Engineer: The target is the small subunit of exodeoxyribonuclease 7 from an unclassified Caldilineaceae bacterium. The site is a helical stretch from Lys48 to Gln67, together with the N-terminal loop.

Target sequence: MEHNTESPTEQEQLPFEEAIRRLEQVVKDLESGDKTLDEALALYEEGKKLSALCDRYLQQAELKLKQWDDDATEVVDSYAEDTPI

Starting antibody Fv: VH: QVQLQQSGPELVRPGVSVKISCKGSGYNFADDQMHWVKQSHAESLEWIGVILPGDGIKNYNQKFKDKATMTVDISSSTAYLELARLTSEDSAIYYCARQTYYYSFFKYWGQGTLVTVSS VL: DIVMTQTPKFLLVSAGDKVTITCKASQSVRFRLTWYQQKPGQSPKLLIYYGSDRNAGVPDRFTGSGYGTDFTFTISTVQAEDLAVYFCQQSYGIDYTFGGGTKVEIK

A model of the two together, with the target as the first chain:
């Protein structure tokens, strides 16, 4: 029975900077070529989870920046229509 | 368990609007993203956009940004898709789909809402 | 938008045959590639995510591979219940796109 499939793990709650650092380390460890099969599979699975977490952070940031940009553009267009100068 | 229940079929005339609903249950509605997908025929899926219920943030596929309006009501855990100025090209099955907090894919889909625009 | 080119559009095969479907992205989507199955009259069903990871309960005959722009989906030994339309989807960035679909029929 999957215990808590929809809840974040401790690793999935990492801050963005830590998630990126961990992902870089996973890549370096895989490239070293000194891992057992079990260790390499665990690193591969960890790397995919960290990549998904980083994608979630970047996606949300991009969505927020797009929304902020849209809001600021609406305000500027209103003032520009008044032809202030 | 996670369920997405959509409103029933709509048969409408051209030029009017329709608003379809998707009620999510079995998960924290505010924490996950809700997506809408159009299926005009069996071999055509088109992504309409995404709404983040907790923040109210929306992103539309450019093709649909003048056609579709996504909203949510967090108190009822319900997402809405409104389609404006309907034409026969809007006849399709419309799905809601949940993107889970941890993954960038759609594990849970609504049953689909058939919208038929009669001439 | 990232264009997903999915081929072939149609396959008529016999039970036991191998099915191979490809998706090519117009730019790298890294591992952000998903495969869905849609049986007649049903909603799409998640089969493969992140290029190669099987969703829980998905039989071993379904496999995915690839990274970046070129992705392959395979049904090693097709069964009658695999009659469906298959779609790839990229989820890189904030604008998602689907492939054009592949209809698989079993003769």

Analyst: Both the structures and the binding outcomes are computed predictions, not measurements. H: and L: mark the binder's heavy and light chains, unprefixed residues belong to the target, and numbering is sequential along each chain. Each trial is compared with the parent sequence, the best design so far.

Engineer: What does H:Q33D do in CDR-H1?

Analyst: It is expected to help. A hydrogen bond to Gln59 gives way to a salt bridge with Arg56, and the pose shifts, bringing H:Gln99 against Arg56 and H:Thr100 against Glu6. Pairing the arginine's charge is the likely benefit. The swap joins the parent sequence.

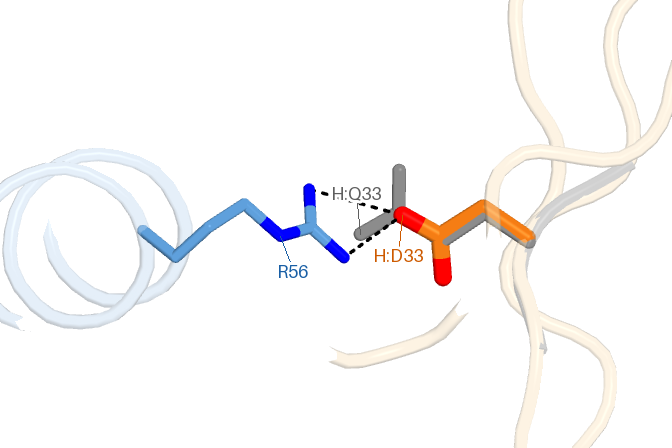
H:Q33D beside Arg56, with the old side chain in gray overlaid on the new pose, the new one in orange and the target in blue. Throughout, dashed lines are the polar contacts of just the one model drawn; some don't hold up in repeat predictions, and the text doesn't count them.

Engineer: How about H:Y102L, H:K107R, L:F31W and L:G93R together?

Analyst: They are expected to hurt badly. In the parent sequence, H:Tyr102 nestles among Pro8, Glu12, Gln13 and Leu53, H:Lys107 meets Glu6, L:Phe31 meets Lys48, and the L:Gly93 backbone bonds to Gln59. The variant cannot be placed reliably, so no single swap takes the blame.

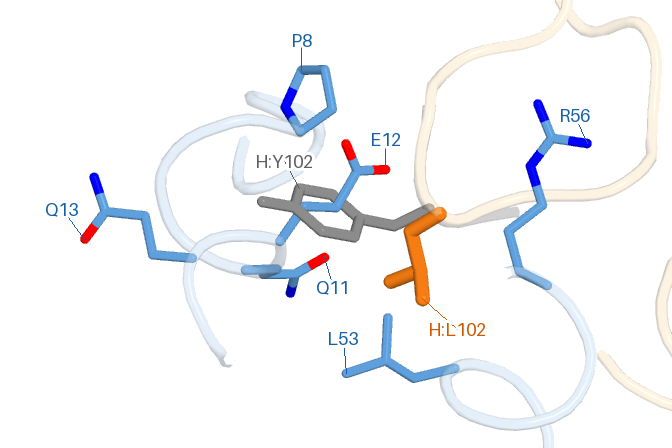
H:Y102L with Pro8, Glu12, Gln13 and Leu53.

Engineer: And H:D55N in CDR-H2?

Analyst: No real change is expected. Acid and amide alike only graze Lys64, and the aspartate stays.

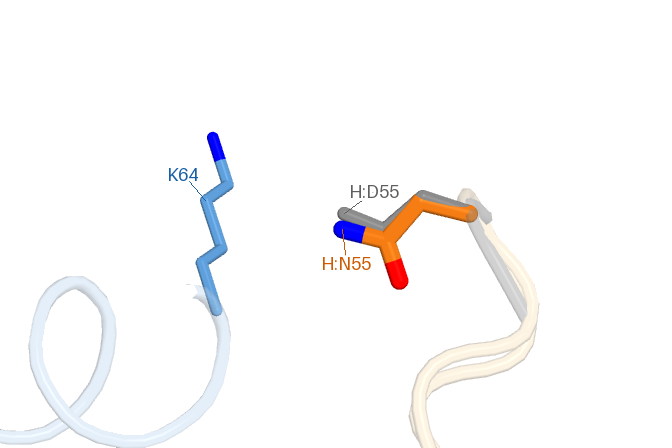
H:D55N near Lys64.

Engineer: What about H:D33Y, H:N59F, H:Y101N and H:Y102D?

Analyst: This set is expected to hurt severely, and it yields no dependable pose. It removes the acid paired with Arg56, the amide bonded to Lys66 and two CDR-H3 rings. Any of those losses could matter.

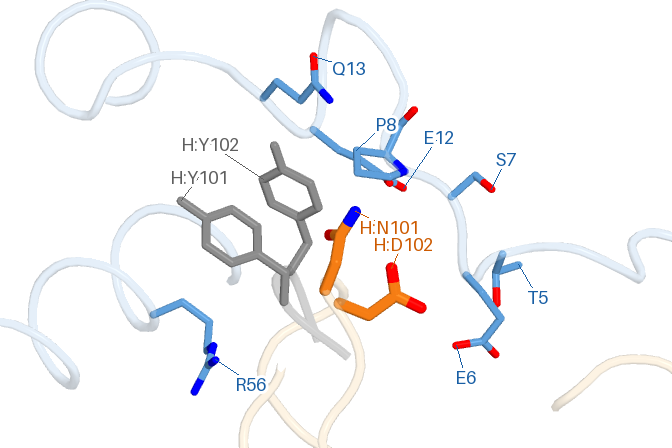
H:Y102D and H:Y101N overlaid on the earlier pose, with Pro8, Glu12, Gln13 and Arg56.

Engineer: In CDR-L1, how does L:R32H fare?

Analyst: That swap is expected to help, and it is kept. Arginine bonds to the Ala52 backbone and leans on Asp55, whereas histidine touches both and hydrogen-bonds to Asp55. L:Phe31 also gains Ser51 and Ala52, and the L:Tyr92 backbone reaches Gln59, although H:Tyr102 leaves Gln13 and Leu53. The shorter side chain may let the light chain settle closer.

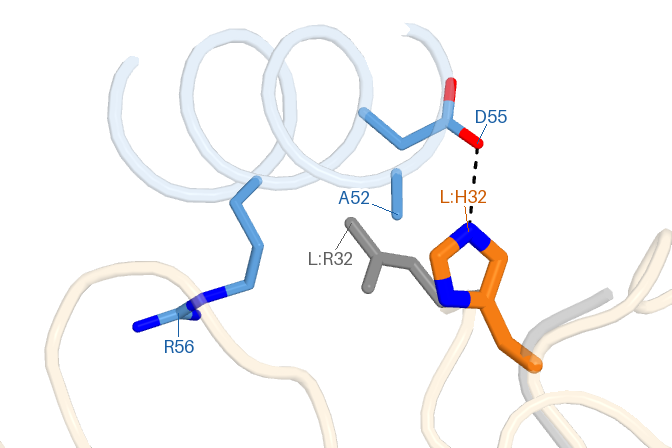
L:R32H with Ala52, Asp55 and Arg56.

Engineer: What follows from H:T100S, H:Y101S, H:Y108H and L:S52Y?

Analyst: The predicted effect is neutral, so none is kept. Both serines bond to Arg56 through their backbones, and H:Ser101 adds Gln60. L:Tyr52 keeps the hydrogen bond to Lys48 and adds Glu45, while H:His108 loses the bond to Glu6. Gains and losses may cancel.

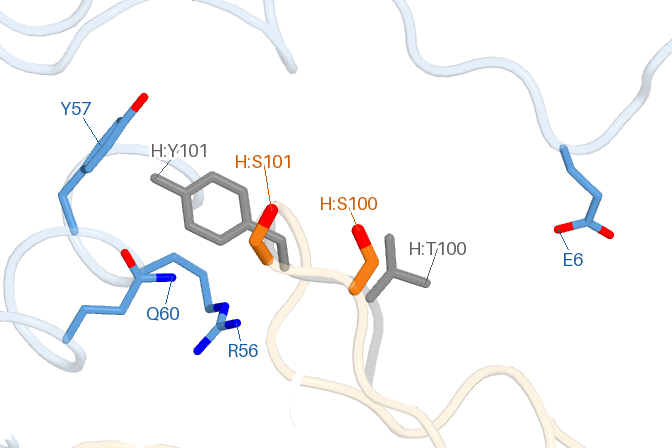
H:Y101S and H:T100S with Glu6, Arg56, Tyr57 and Gln60.

Engineer: And H:R98F, H:Y101L, L:Y50Q and L:D53I?

Analyst: Together they are expected to hurt. The salt bridges from H:Arg98 to Glu6 and L:Asp53 to Lys48 disappear, and L:Gln50 only brushes Lys48 and Ala52, where tyrosine rests. H:Leu101 gains Tyr57 and Gln60, apparently too little to compensate.

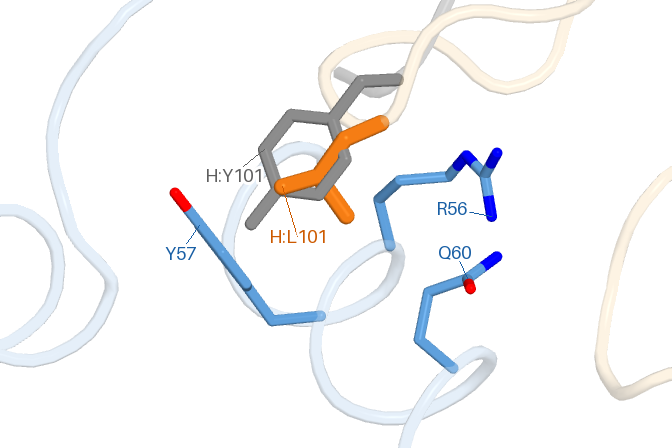
H:Y101L with Arg56, Tyr57 and Gln60.

Engineer: How do H:N59S, H:Y102V, H:Y103T and L:Y50R compare?

Analyst: These are also expected to hurt. The smaller heavy-chain residues give up hydrogen bonds to Lys66 and Glu12, and H:Val102 touches Leu53 in place of Pro8 and Glu12. L:Arg50 holds Lys48 but loses Ala52. Thinner contact across the site is a plausible cause.

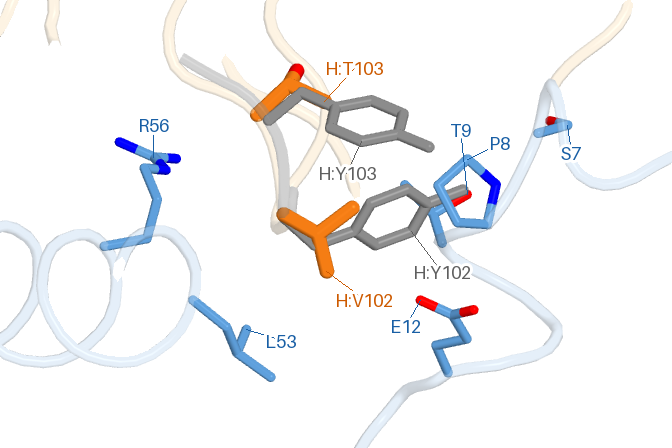
H:Y102V and H:Y103T with Pro8, Glu12, Leu53 and Arg56.

Engineer: What about H:K58E, H:Y108F, L:R30L and L:D53R?

Analyst: The combination is expected to hurt. L:Leu30 cannot replace arginine's bonds to Ser51 and Asp55, and L:Arg53 trades the Lys48 salt bridge for contact with Lys49, a like charge. H:Phe108 loses a hydrogen bond to Glu6, while H:Glu58, like the lysine, just skims Gln67. Broken charge pairs probably contribute.

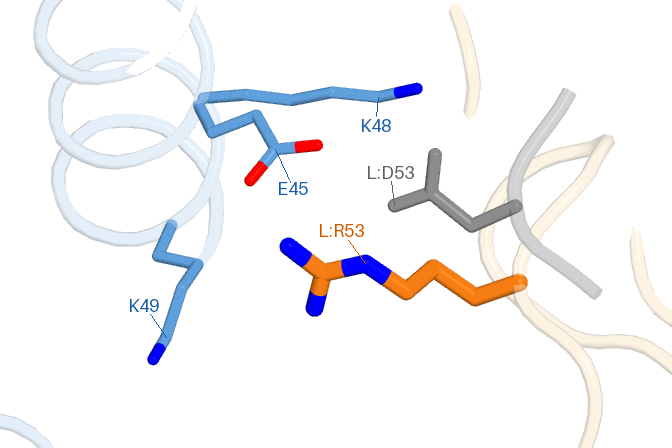
L:D53R with Glu45, Lys48 and Lys49.

Engineer: And H:Y103F, L:R30Y, L:F31Y and L:I94P?

Analyst: They are expected to hurt greatly. The original residues engage Glu12 and much of the helix, from Lys48 to Lys66. With no trustworthy pose for the variant, the cause remains unresolved.

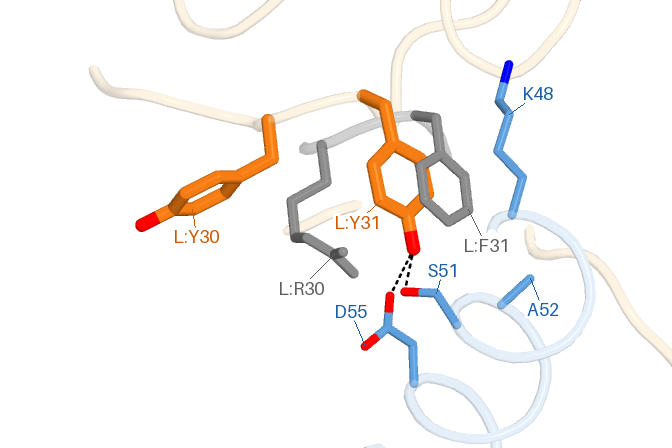
L:F31Y and L:R30Y with Lys48, Ser51, Ala52 and Asp55.

Engineer: What does L:I94R do alone, in CDR-L3?

Analyst: It is expected to hurt. Isoleucine lies against Glu62, Leu63 and Lys66, but arginine retains only Lys66, and H:Leu52 slips off Leu63. This patch seems to suit a compact hydrophobic group better than a long, positive one.

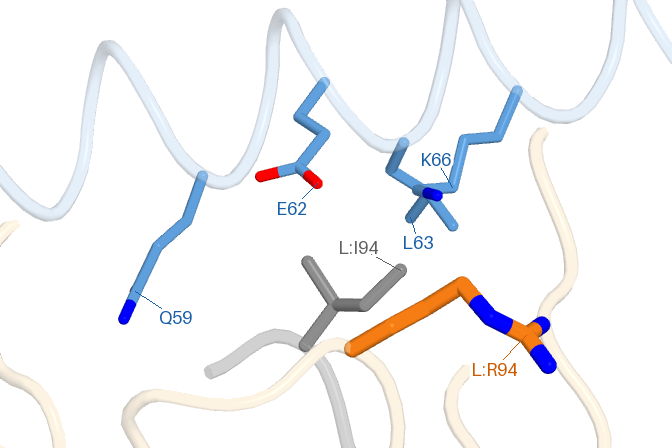
L:I94R with Gln59, Glu62, Leu63 and Lys66.

Engineer: And H:S104T in CDR-H3?

Analyst: It should make little difference, and is not adopted. Threonine sits more fully against Arg56 than serine, but light-chain contacts with Lys48, Ala52 and Gln59 drop away.

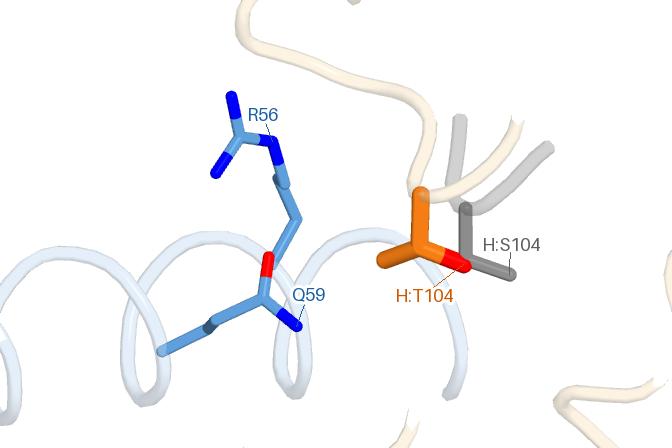
H:S104T with Arg56 and Gln59.

Engineer: How about H:Y103E, H:S104T, H:F106M and L:S52D?

Analyst: This trial is expected to help, and all four swaps enter the parent sequence. L:Asp52 turns a hydrogen bond with Lys48 into a salt bridge, and H:Thr104 rests on Arg56. H:Glu103 keeps the backbone bond to Arg56 but puts a like charge beside Glu12, the tyrosine's partner. H:Met106, like phenylalanine, makes no lasting contact. The new bridge may outweigh the loss of the one from H:Arg98 to Glu6, but no variant isolates it.

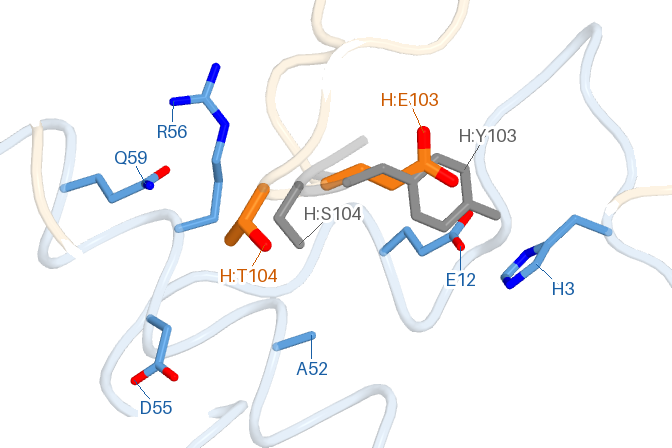
H:Y103E and H:S104T with Glu12, Asp55, Arg56 and Gln59.

Engineer: How does L:I94R fare on this parent sequence?

Analyst: Again it is expected to hurt. Isoleucine's contacts with Gln59, Glu62, Leu63 and Lys66 shrink to a glancing touch on Lys66, which H:Asn59 also releases. A new salt bridge from H:Asp55 to Lys64 apparently cannot make up for that.

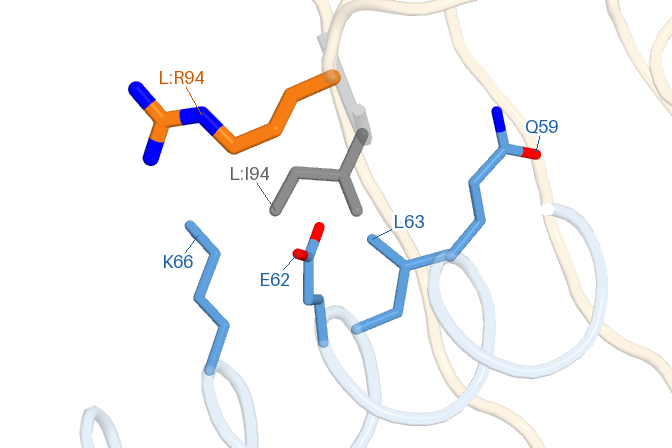
L:I94R beside Gln59, Glu62, Leu63 and Lys66.

Engineer: What about L:Y50L in CDR-L2?

Analyst: The prediction is essentially unchanged, so tyrosine stays. Leucine preserves both the backbone bond to Lys48 and the contact with Ala52, suggesting that the ring is dispensable.

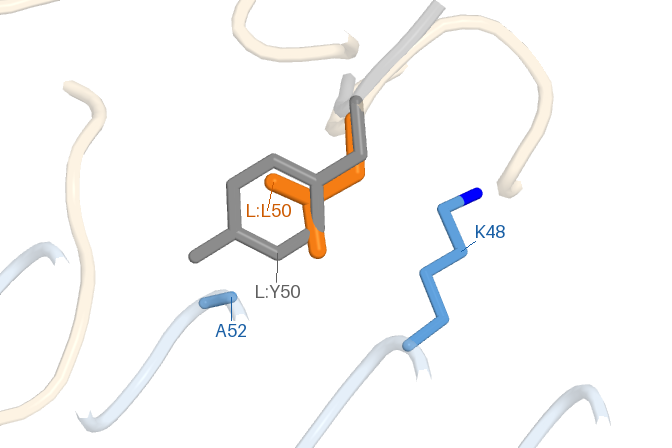
L:Y50L with Lys48 and Ala52.

Engineer: And H:T100D, H:K107D, L:G51A and L:N55H?

Analyst: They are expected to help, and all carry forward. H:Asp100 keeps threonine's backbone bond to Arg56, and the other three positions have no stable target contact before or after. The pose shifts, bringing H:Asp31 onto His3 but also placing it, H:Asp32 and H:Asp100 near the like-charged Glu10. The contacts do not clearly explain the gain.

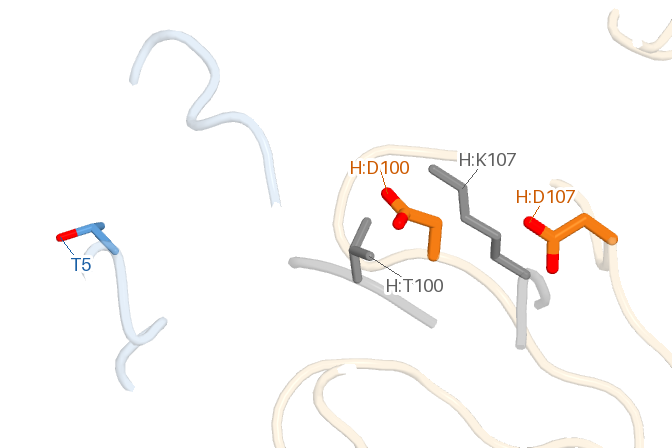
H:T100D and H:K107D with Thr5.

Engineer: What does H:G54P do in CDR-H2?

Analyst: It is expected neither to help nor to hurt. Neither residue engages the target consistently, and glycine remains.

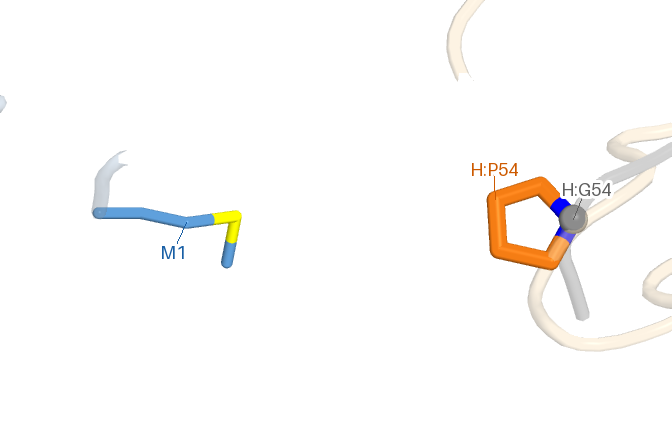
H:G54P with Met1.

Engineer: Which design comes out best overall?

Analyst: The one carrying H:Q33D, H:T100D, H:Y103E, H:S104T, H:F106M, H:K107D, L:R32H, L:G51A, L:S52D and L:N55H. It is predicted to be far better than the start, with a confidently modeled interface.

Final sequence: VH: QVQLQQSGPELVRPGVSVKISCKGSGYNFADDDMHWVKQSHAESLEWIGVILPGDGIKNYNQKFKDKATMTVDISSSTAYLELARLTSEDSAIYYCARQDYYETFMDYWGQGTLVTVSS VL: DIVMTQTPKFLLVSAGDKVTITCKASQSVRFHLTWYQQKPGQSPKLLIYYADDRHAGVPDRFTGSGYGTDFTFTISTVQAEDLAVYFCQQSYGIDYTFGGGTKVEIK

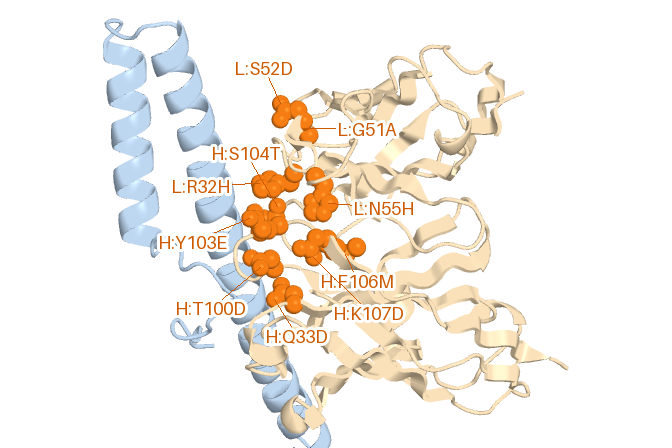
The whole final complex, with the target in pale blue, the binder in pale orange and side chains that differ from the start as orange spheres.

Engineer: So what does this target want from a binder?

Analyst: The predictions favor matching the charges along the helix. The clearest gains are an acid, H:Asp33, facing Arg56 and a compact hydrogen-bonding ring, L:His32, facing Asp55. L:Asp52 and L:Asp53 at Lys48, and L:Arg30 at Asp55, fit the pattern, though their support comes from grouped swaps.

They also favor hydrophobic cover on Leu63 from L:Ile94, H:Leu52 and H:Ile57, and on Ala52 from L:Phe31 and L:Tyr50, where leucine can stand in for the tyrosine. Backbone bonds from CDR-H3 to Arg56 and from CDR-L3 to Gln59 add to the interface, while H:Tyr102 reaches the N-terminal loop.

Avoid arginine in place of L:Ile94, and be wary of removing the Lys48 or Asp55 salt bridges or replacing H:Tyr102. Every trial that does so is expected to hurt, although the last three changes only ever appear alongside other swaps.